Student: The target is an SCP domain-containing protein from Bacillota: MTMLISLSSISAFAAAGTAPTVNSSYEERVVQLVNIERQKNGLPSLHLDRAISDVAGTKSRDMAVNNYFAHYSPTYGMASDMLLKFGITWSTWGENIASGQDTPEIVVSEWMHSPTHKANILSPNFTFIGVGYYVDSSGTPYWTQMFTSDEK

The starting nanobody is: QVQLQESGGGLVQAGGSLRLSCTTSGFTFSFYAMSWFRQAPGEEREFVGAISGSGDYTDYADSVKGRFTISRDNAKNTFYLQMNSLKTEDTAVYYCAKPEHAIDGWDPDTKYYWGQGTQVTVSS

Folding the sequences together gives this model.
Amino acid sequence: MTMLISLSSISAFAAAGTAPTVNSSYEERVVQLVNIERQKNGLPSLHLDRAISDVAGTKSRDMAVNNYFAHYSPTYGMASDMLLKFGITWSTWGENIASGQDTPEIVVSEWMHSPTHKANILSPNFTFIGVGYYVDSSGTPYWTQMFTSDEK
Amino acid sequence: QVQLQESGGGLVQAGGSLRLSCTTSGFTFSFYAMSWFRQAPGEEREFVGAISGSGDYTDYADSVKGRFTISRDNAKNTFYLQMNSLKTEDTAVYYCAKPEHAIDGWDPDTKYYWGQGTQVTVSS
Repeated sequence: MTMLISLSSISAFAAAGTAPTVNSSYEERVVQLVNIERQKNGLPSLHLDRAISDVAGTKSRDMAVNNYFAHYSPTYGMASDMLLKFGITWSTWGENIASGQDTPEIVVSEWMHSPTHKANILSPNFTFIGVGYYVDSSGTPYWTQMFTSDEK
Repeated sequence: QVQLQESGGGLVQAGGSLRLSCTTSGFTFSFYAMSWFRQAPGEEREFVGAISGSGDYTDYADSVKGRFTISRDNAKNTFYLQMNSLKTEDTAVYYCAKPEHAIDGWDPDTKYYWGQGTQVTVSS
């Protein structure tokens, strides 16, 4: 059963008696690594927001299922459109995407070495983060992180 | 297997134009931001410009901004460097470059797959 393998990899991050997917565990690890980078740069930690993670997860699945890799979704529009459709308000927002990286450590490292992605991760204007991880039928991972300010 | 093949290089007089092409295979081209780099003799390889997978975003080194344009045709798995108002300082081997993984930008320190290069020589 594929869930049993996922459960063993997730147990370090989940309460006893619950069985979050591997996607949940990797998503939380991305946030941890982002906040390590922010602390190194004298910035407050971003707060993981489950609703934003659901939107980011939808984006990663959308890219995988519909075989595209871009900020613009033919189905949903931009991240700002997706956030609004899912009931999330913001005054500023950001999005980083990636595909092919097998671990949270690799994807955060690659984003931090890309100036535009690093600028999102280290922006003092964001307060919240959500992360979506999805692996397509070919085994290719897709990663989305979305950032928002604290309120409008 | 990732393959990148540059073409369109040659000898041109200053003020002239050339169009380079990079034909690709072995990966989902539309997923990747693609880059052009160049290397003059005795110099380090330098970034020229990049284009996002969708084509919505481009970026250029200051030395070429306004003179060079990058475009792509995802149906042909090909992207281009249009070089106008060429200067002798543009003389170099030009390389197309694919990053190892997809991100929606570029990183000069990432691991790249490189083409073989095409020589551009600008005479005075």

Where do they meet?

Tutor: Numbering each chain sequentially, the site spans the target's loop residues Asn67, Tyr68, Phe69 and His71, strand residues Ile97 to Ser99 and Tyr142, a loop at Gly100 and Gln101, and a mostly helical stretch from Ile106 to His117. The nanobody reaches it with CDR1 and CDR3. Every structure and outcome here comes from computation rather than measurement.

Student: With that design as the baseline, what does H101S in CDR3 do?

Tutor: Predicted affinity falls sharply. The binder's His101 lies against the target's Gly100, Gln101 and Glu110 and hydrogen-bonds to that glutamate. Serine is probably too short to do the same, though the variant has no reliable pose to inspect.

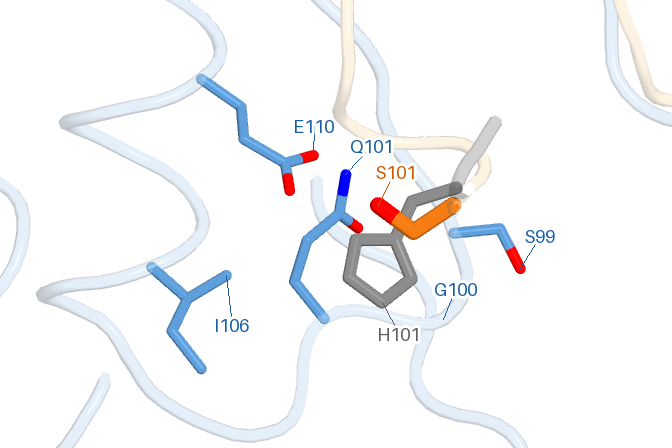
H101S laid onto the earlier pose, with the old side chain gray, the new one orange, and target residues including Gly100, Gln101 and Glu110 blue. Here and below, any dashes link polar atoms that lie close in one sampled model; the text goes by what most predictions agree on, which may be fewer bonds.

Student: What about A102I, next door?

Tutor: It is predicted to be very harmful. Ala102 rests against the target's Phe69 and Ser99, while its backbone hydrogen-bonds to Ser99 and Gln101. The isoleucine variant cannot be placed with confidence, perhaps because a bulky, branched side chain keeps the backbones apart.

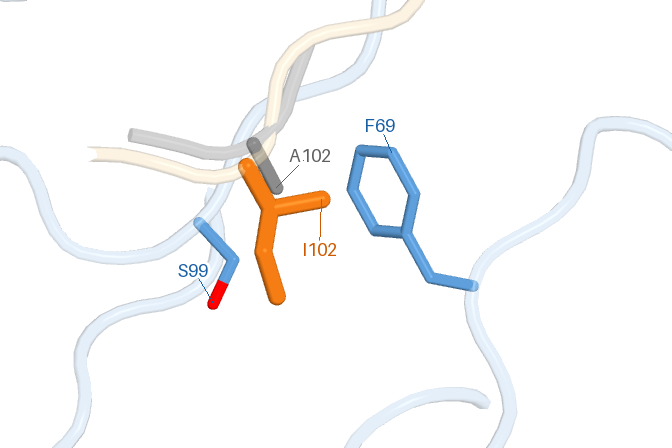
A102I beside the target's Phe69 and Ser99.

Student: And P108Y, further along CDR3?

Tutor: Predicted affinity rises, and this becomes the baseline. Pro108 only grazes the target's His113, whereas tyrosine lies against the target's Pro115. Aromatic rings often stack well on proline, which may explain the gain. Meanwhile, the binder's Asp107 leaves the target's Ser114 and sits near the like-charged Glu110.

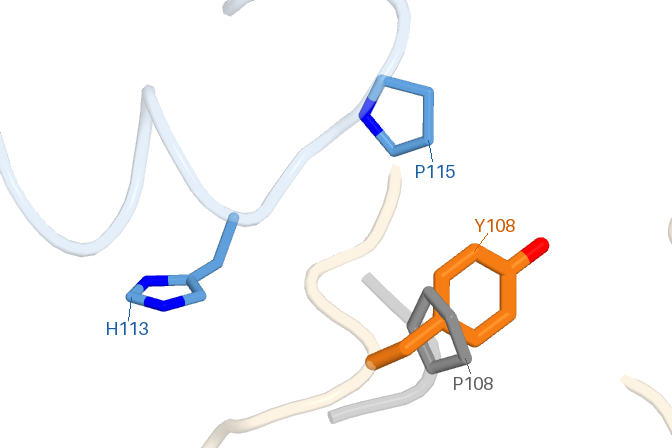
P108Y with the target's His113 and Pro115.

Student: How does H101S fare with Tyr108 in place?

Tutor: Again it is predicted to be very harmful, and no dependable pose emerges. Tyr108 apparently cannot make up for histidine's fit against the target's Gly100 and Gln101 and its hydrogen bond to Glu110.

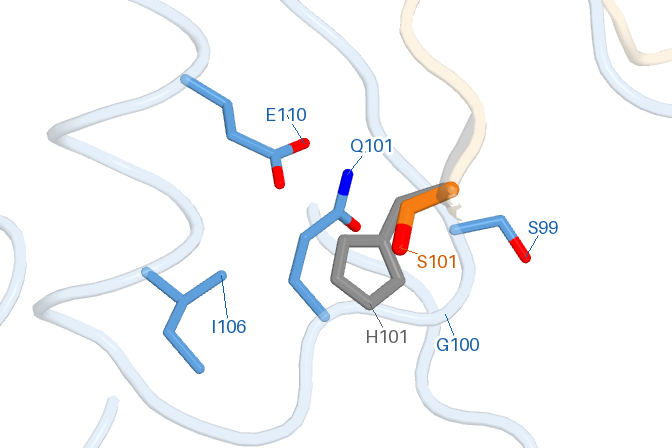
H101S near the target's Gly100, Gln101 and Glu110.

Student: What happens with A102P?

Tutor: Predicted affinity drops steeply, and the binder's placement becomes uncertain. Ala102 pairs its backbone with that of the target's Ser99. Proline lacks an amide hydrogen and restricts backbone angles, either of which could spoil that pairing.

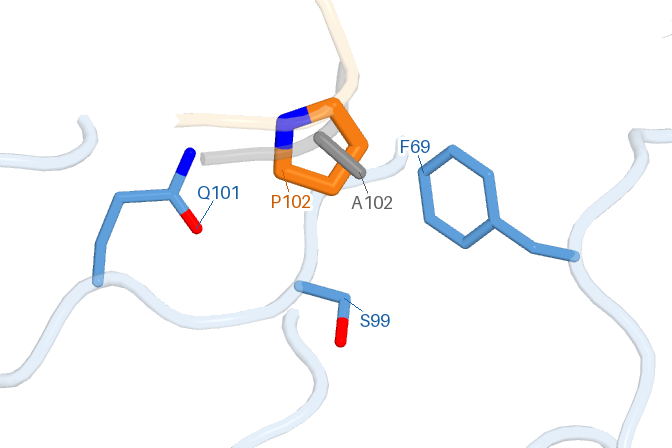
A102P laid onto the earlier pose, beside the target's Phe69, Ser99 and Gln101.

Student: Over in CDR1, what does F31R do?

Tutor: This step is predicted to be severely harmful. Phe31 nestles among the target's Asn67, Tyr68, Phe69 and Tyr142. Arginine gives no trustworthy pose, and a flexible, charged side chain plausibly fits this largely aromatic patch less well than a flat, nonpolar ring.

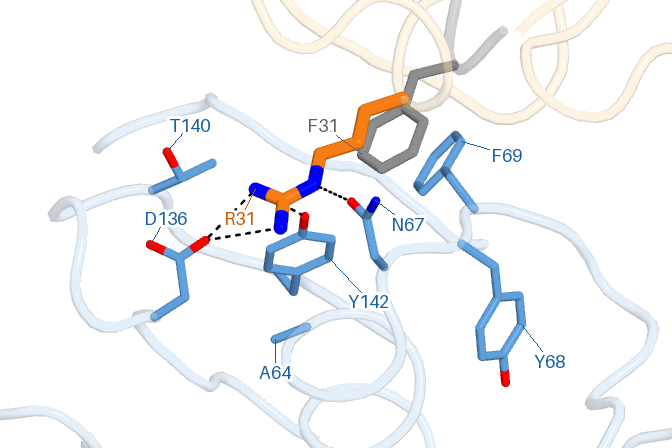
F31R among target residues including Asn67, Tyr68, Phe69 and Tyr142.

Student: And D104F, back in CDR3?

Tutor: Predicted affinity falls. Asp104 touches the target's His71 and Ile97 and hydrogen-bonds to His71. Phenylalanine touches both, adds the target's Phe69 and Ala70, and makes backbone hydrogen bonds to Ile97 and His117, but loses the bond to His71. That polar interaction may be worth more than the extra contact.

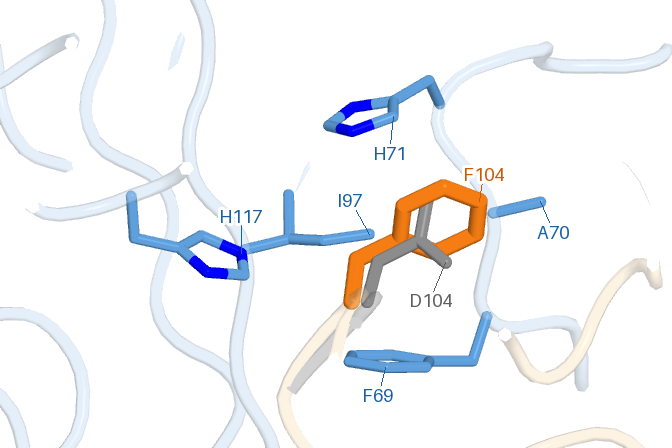
D104F with the target's Phe69, Ala70, His71, Ile97 and His117.

Student: What about W106I?

Tutor: It is predicted to be helpful, so it joins Tyr108 in the baseline. Either residue at this CDR3 position hydrogen-bonds to the target's Ser114 through its backbone. The binder's Asp107 shifts its contact from the target's His113 to Glu110, but the contacts do not clearly explain the gain.

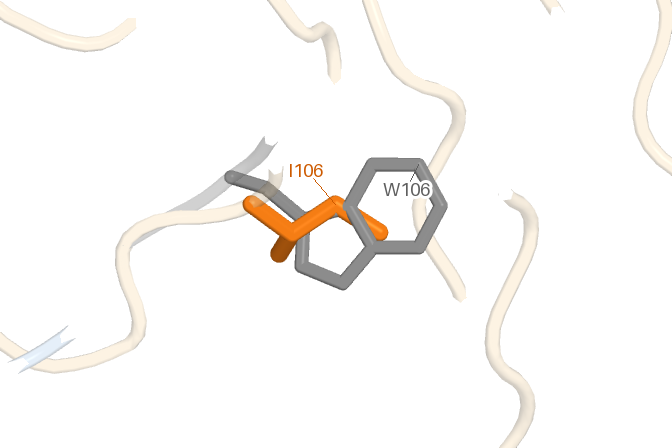
W106I, with no target residue close enough to be drawn.

Student: How does F31V turn out?

Tutor: There is a large fall in predicted affinity. In this baseline Phe31 meets the target's Tyr68, Phe69 and Tyr142, while valine reaches only Phe69. A new hydrogen bond from the binder's Thr110 to the target's Glu110 does not compensate. Being nonpolar seems insufficient without the ring's reach.

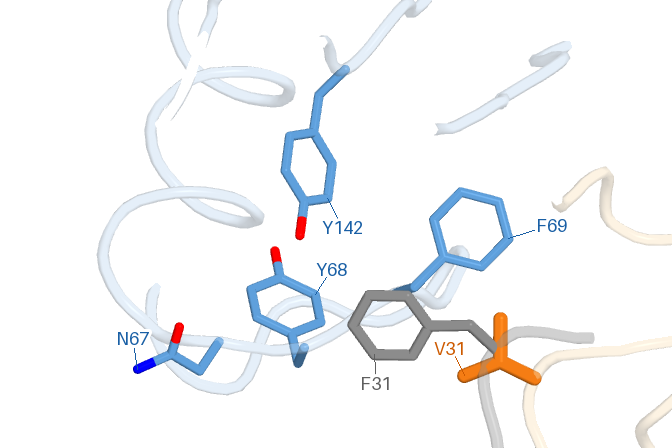
F31V beside the target's Asn67, Tyr68, Phe69 and Tyr142.

Student: What does D109I in CDR3 do?

Tutor: Predicted affinity rises, and the baseline takes on this edit too. Asp109 contacts only the target's His113, while isoleucine also lies against the target's Ser109 and Glu110. The benefit could come from broader contact with the helical surface or from removing a negative charge near Glu110.

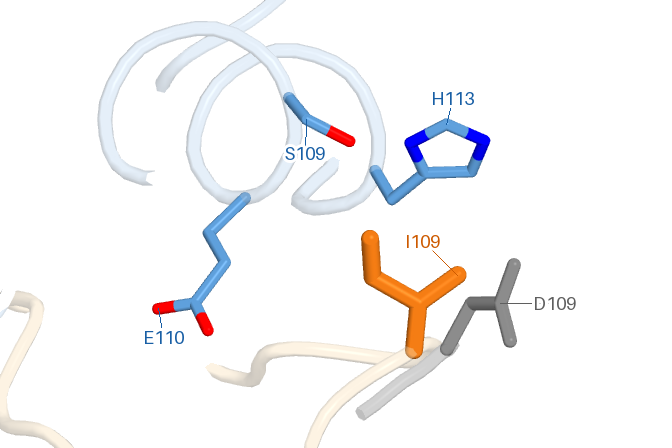
D109I with the target's Ser109, Glu110 and His113.

Student: And D107L, in the same loop?

Tutor: That is predicted to be harmful. Asp107 touches the target's Glu110 despite their shared charge, and leucine keeps that contact while adding His113. However, the binder's Ile103 loses the target's Ala98, and its Ile109 loses the target's Ser109 and Glu110. Relieving the repulsion may come at the cost of the loop's shape.

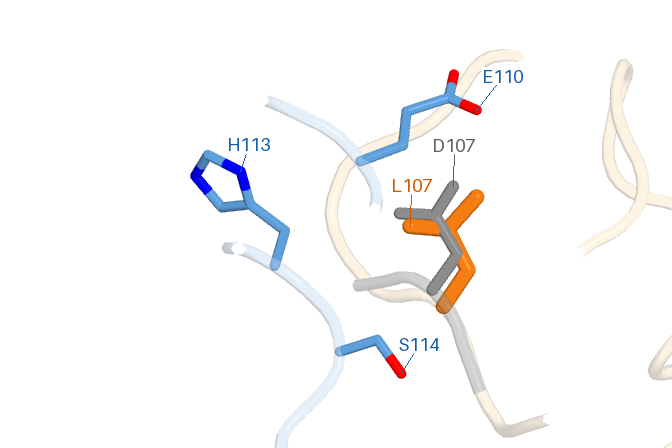
D107L near the target's Glu110, His113 and Ser114.

Student: What happens with G105H?

Tutor: Predicted affinity falls a long way. Gly105 only brushes the target's Ser114, Thr116 and His117, and histidine brushes the latter two. Around it, the binder's Asp104, Ile106 and Tyr108 lose backbone hydrogen bonds to the target's His117, Ser114 and His113 respectively, although Asp104 gains a different bond to His117. Glycine probably permits a CDR3 bend that histidine disfavors.

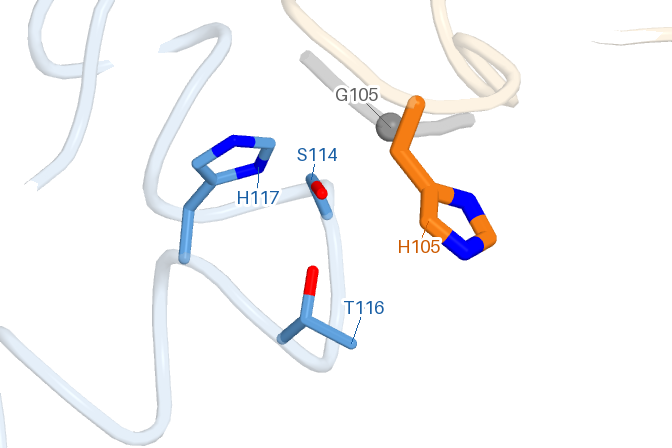
G105H beside the target's Ser114, Thr116 and His117.

Student: How about I103T?

Tutor: The prediction is that it is harmful. Ile103 in CDR3 sits against the target's Ala98 and His117, whereas threonine only skims these and nearby residues such as Trp111. The smaller, more polar side chain seems to leave the space underfilled.

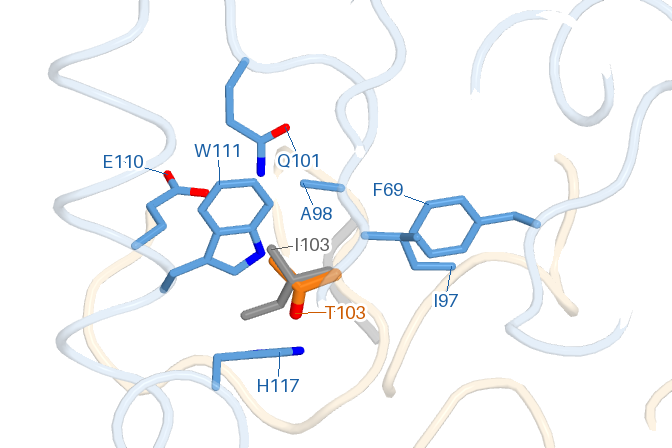
I103T among target residues including Ala98, Trp111 and His117.

Student: What does A102N do?

Tutor: Predicted affinity falls. Asparagine keeps alanine's contact with the target's Phe69 and its backbone bonds to Ser99 and Gln101, but the binder's Phe31 loses the target's Tyr142. Together with isoleucine and proline, this suggests a tight spot best suited to a small residue.

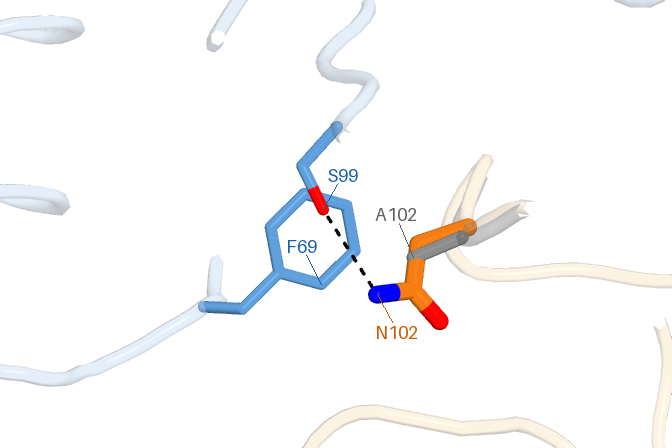
A102N with the target's Phe69 and Ser99.

Student: And I109S?

Tutor: It is predicted to be harmless, with about the same result, so the baseline keeps Ile109. Serine retains the contact with the target's His113 but gives up Ser109 and Glu110. The earlier gain therefore probably owes more to removing aspartate's charge than to isoleucine's wider contact.

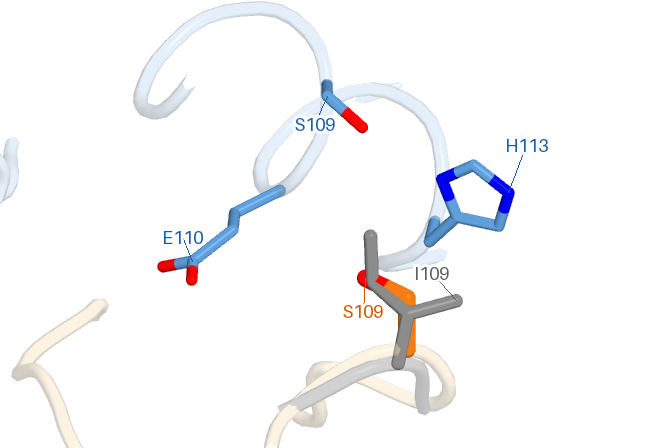
I109S near the target's Ser109, Glu110 and His113.

Student: What about F31N?

Tutor: Predicted affinity drops heavily. Of the target's Asn67, Tyr68, Phe69 and Tyr142, all touched by Phe31, asparagine keeps only Phe69. Charged, small nonpolar and polar replacements all fare badly, which points to a need for the ring.

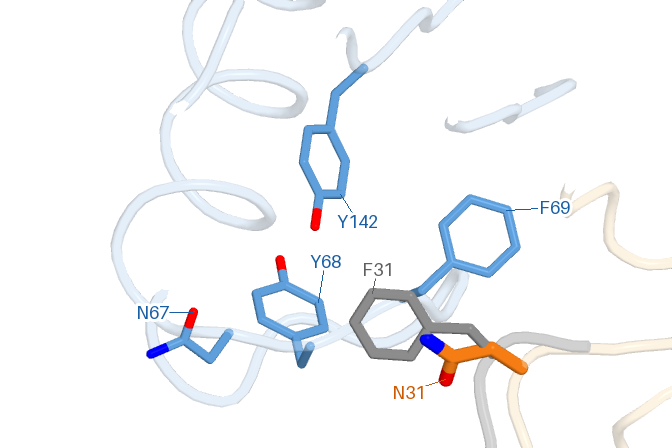
F31N beside the target's Asn67, Tyr68, Phe69 and Tyr142.

Student: Which variant ranks highest overall?

Tutor: W106I/P108Y/D109I, which has a confidently modelled interface and is predicted to bind far better than the start: QVQLQESGGGLVQAGGSLRLSCTTSGFTFSFYAMSWFRQAPGEEREFVGAISGSGDYTDYADSVKGRFTISRDNAKNTFYLQMNSLKTEDTAVYYCAKPEHAIDGIDYITKYYWGQGTQVTVSS

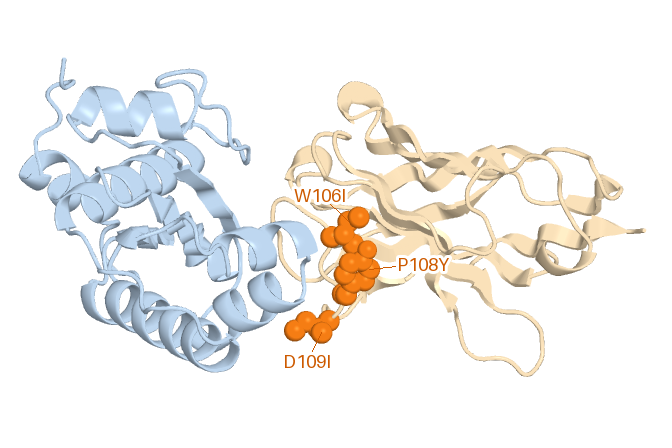
The final complex, with the target pale blue, the binder pale orange and the side chains that differ from the start as orange spheres.

Student: So what does this target want from a binder?

Tutor: The predictions favor an aromatic ring at binder position 31 for the patch around the target's Phe69. In CDR3 they favor His101 bonding to the target's Glu110, a small Ala102 pairing with its Ser99, a nonpolar Ile103 against its Ala98 and His117, Asp104 bonding to its His71, and a flexible Gly105.

Further along the binder, they prefer isoleucine to tryptophan at 106, aspartate to leucine at 107, tyrosine at 108 against the target's Pro115, and an uncharged residue at 109. They argue against shrinking 31, 101 or 103, enlarging 102 or 105, or trading Asp104's hydrogen bond for more nonpolar contact.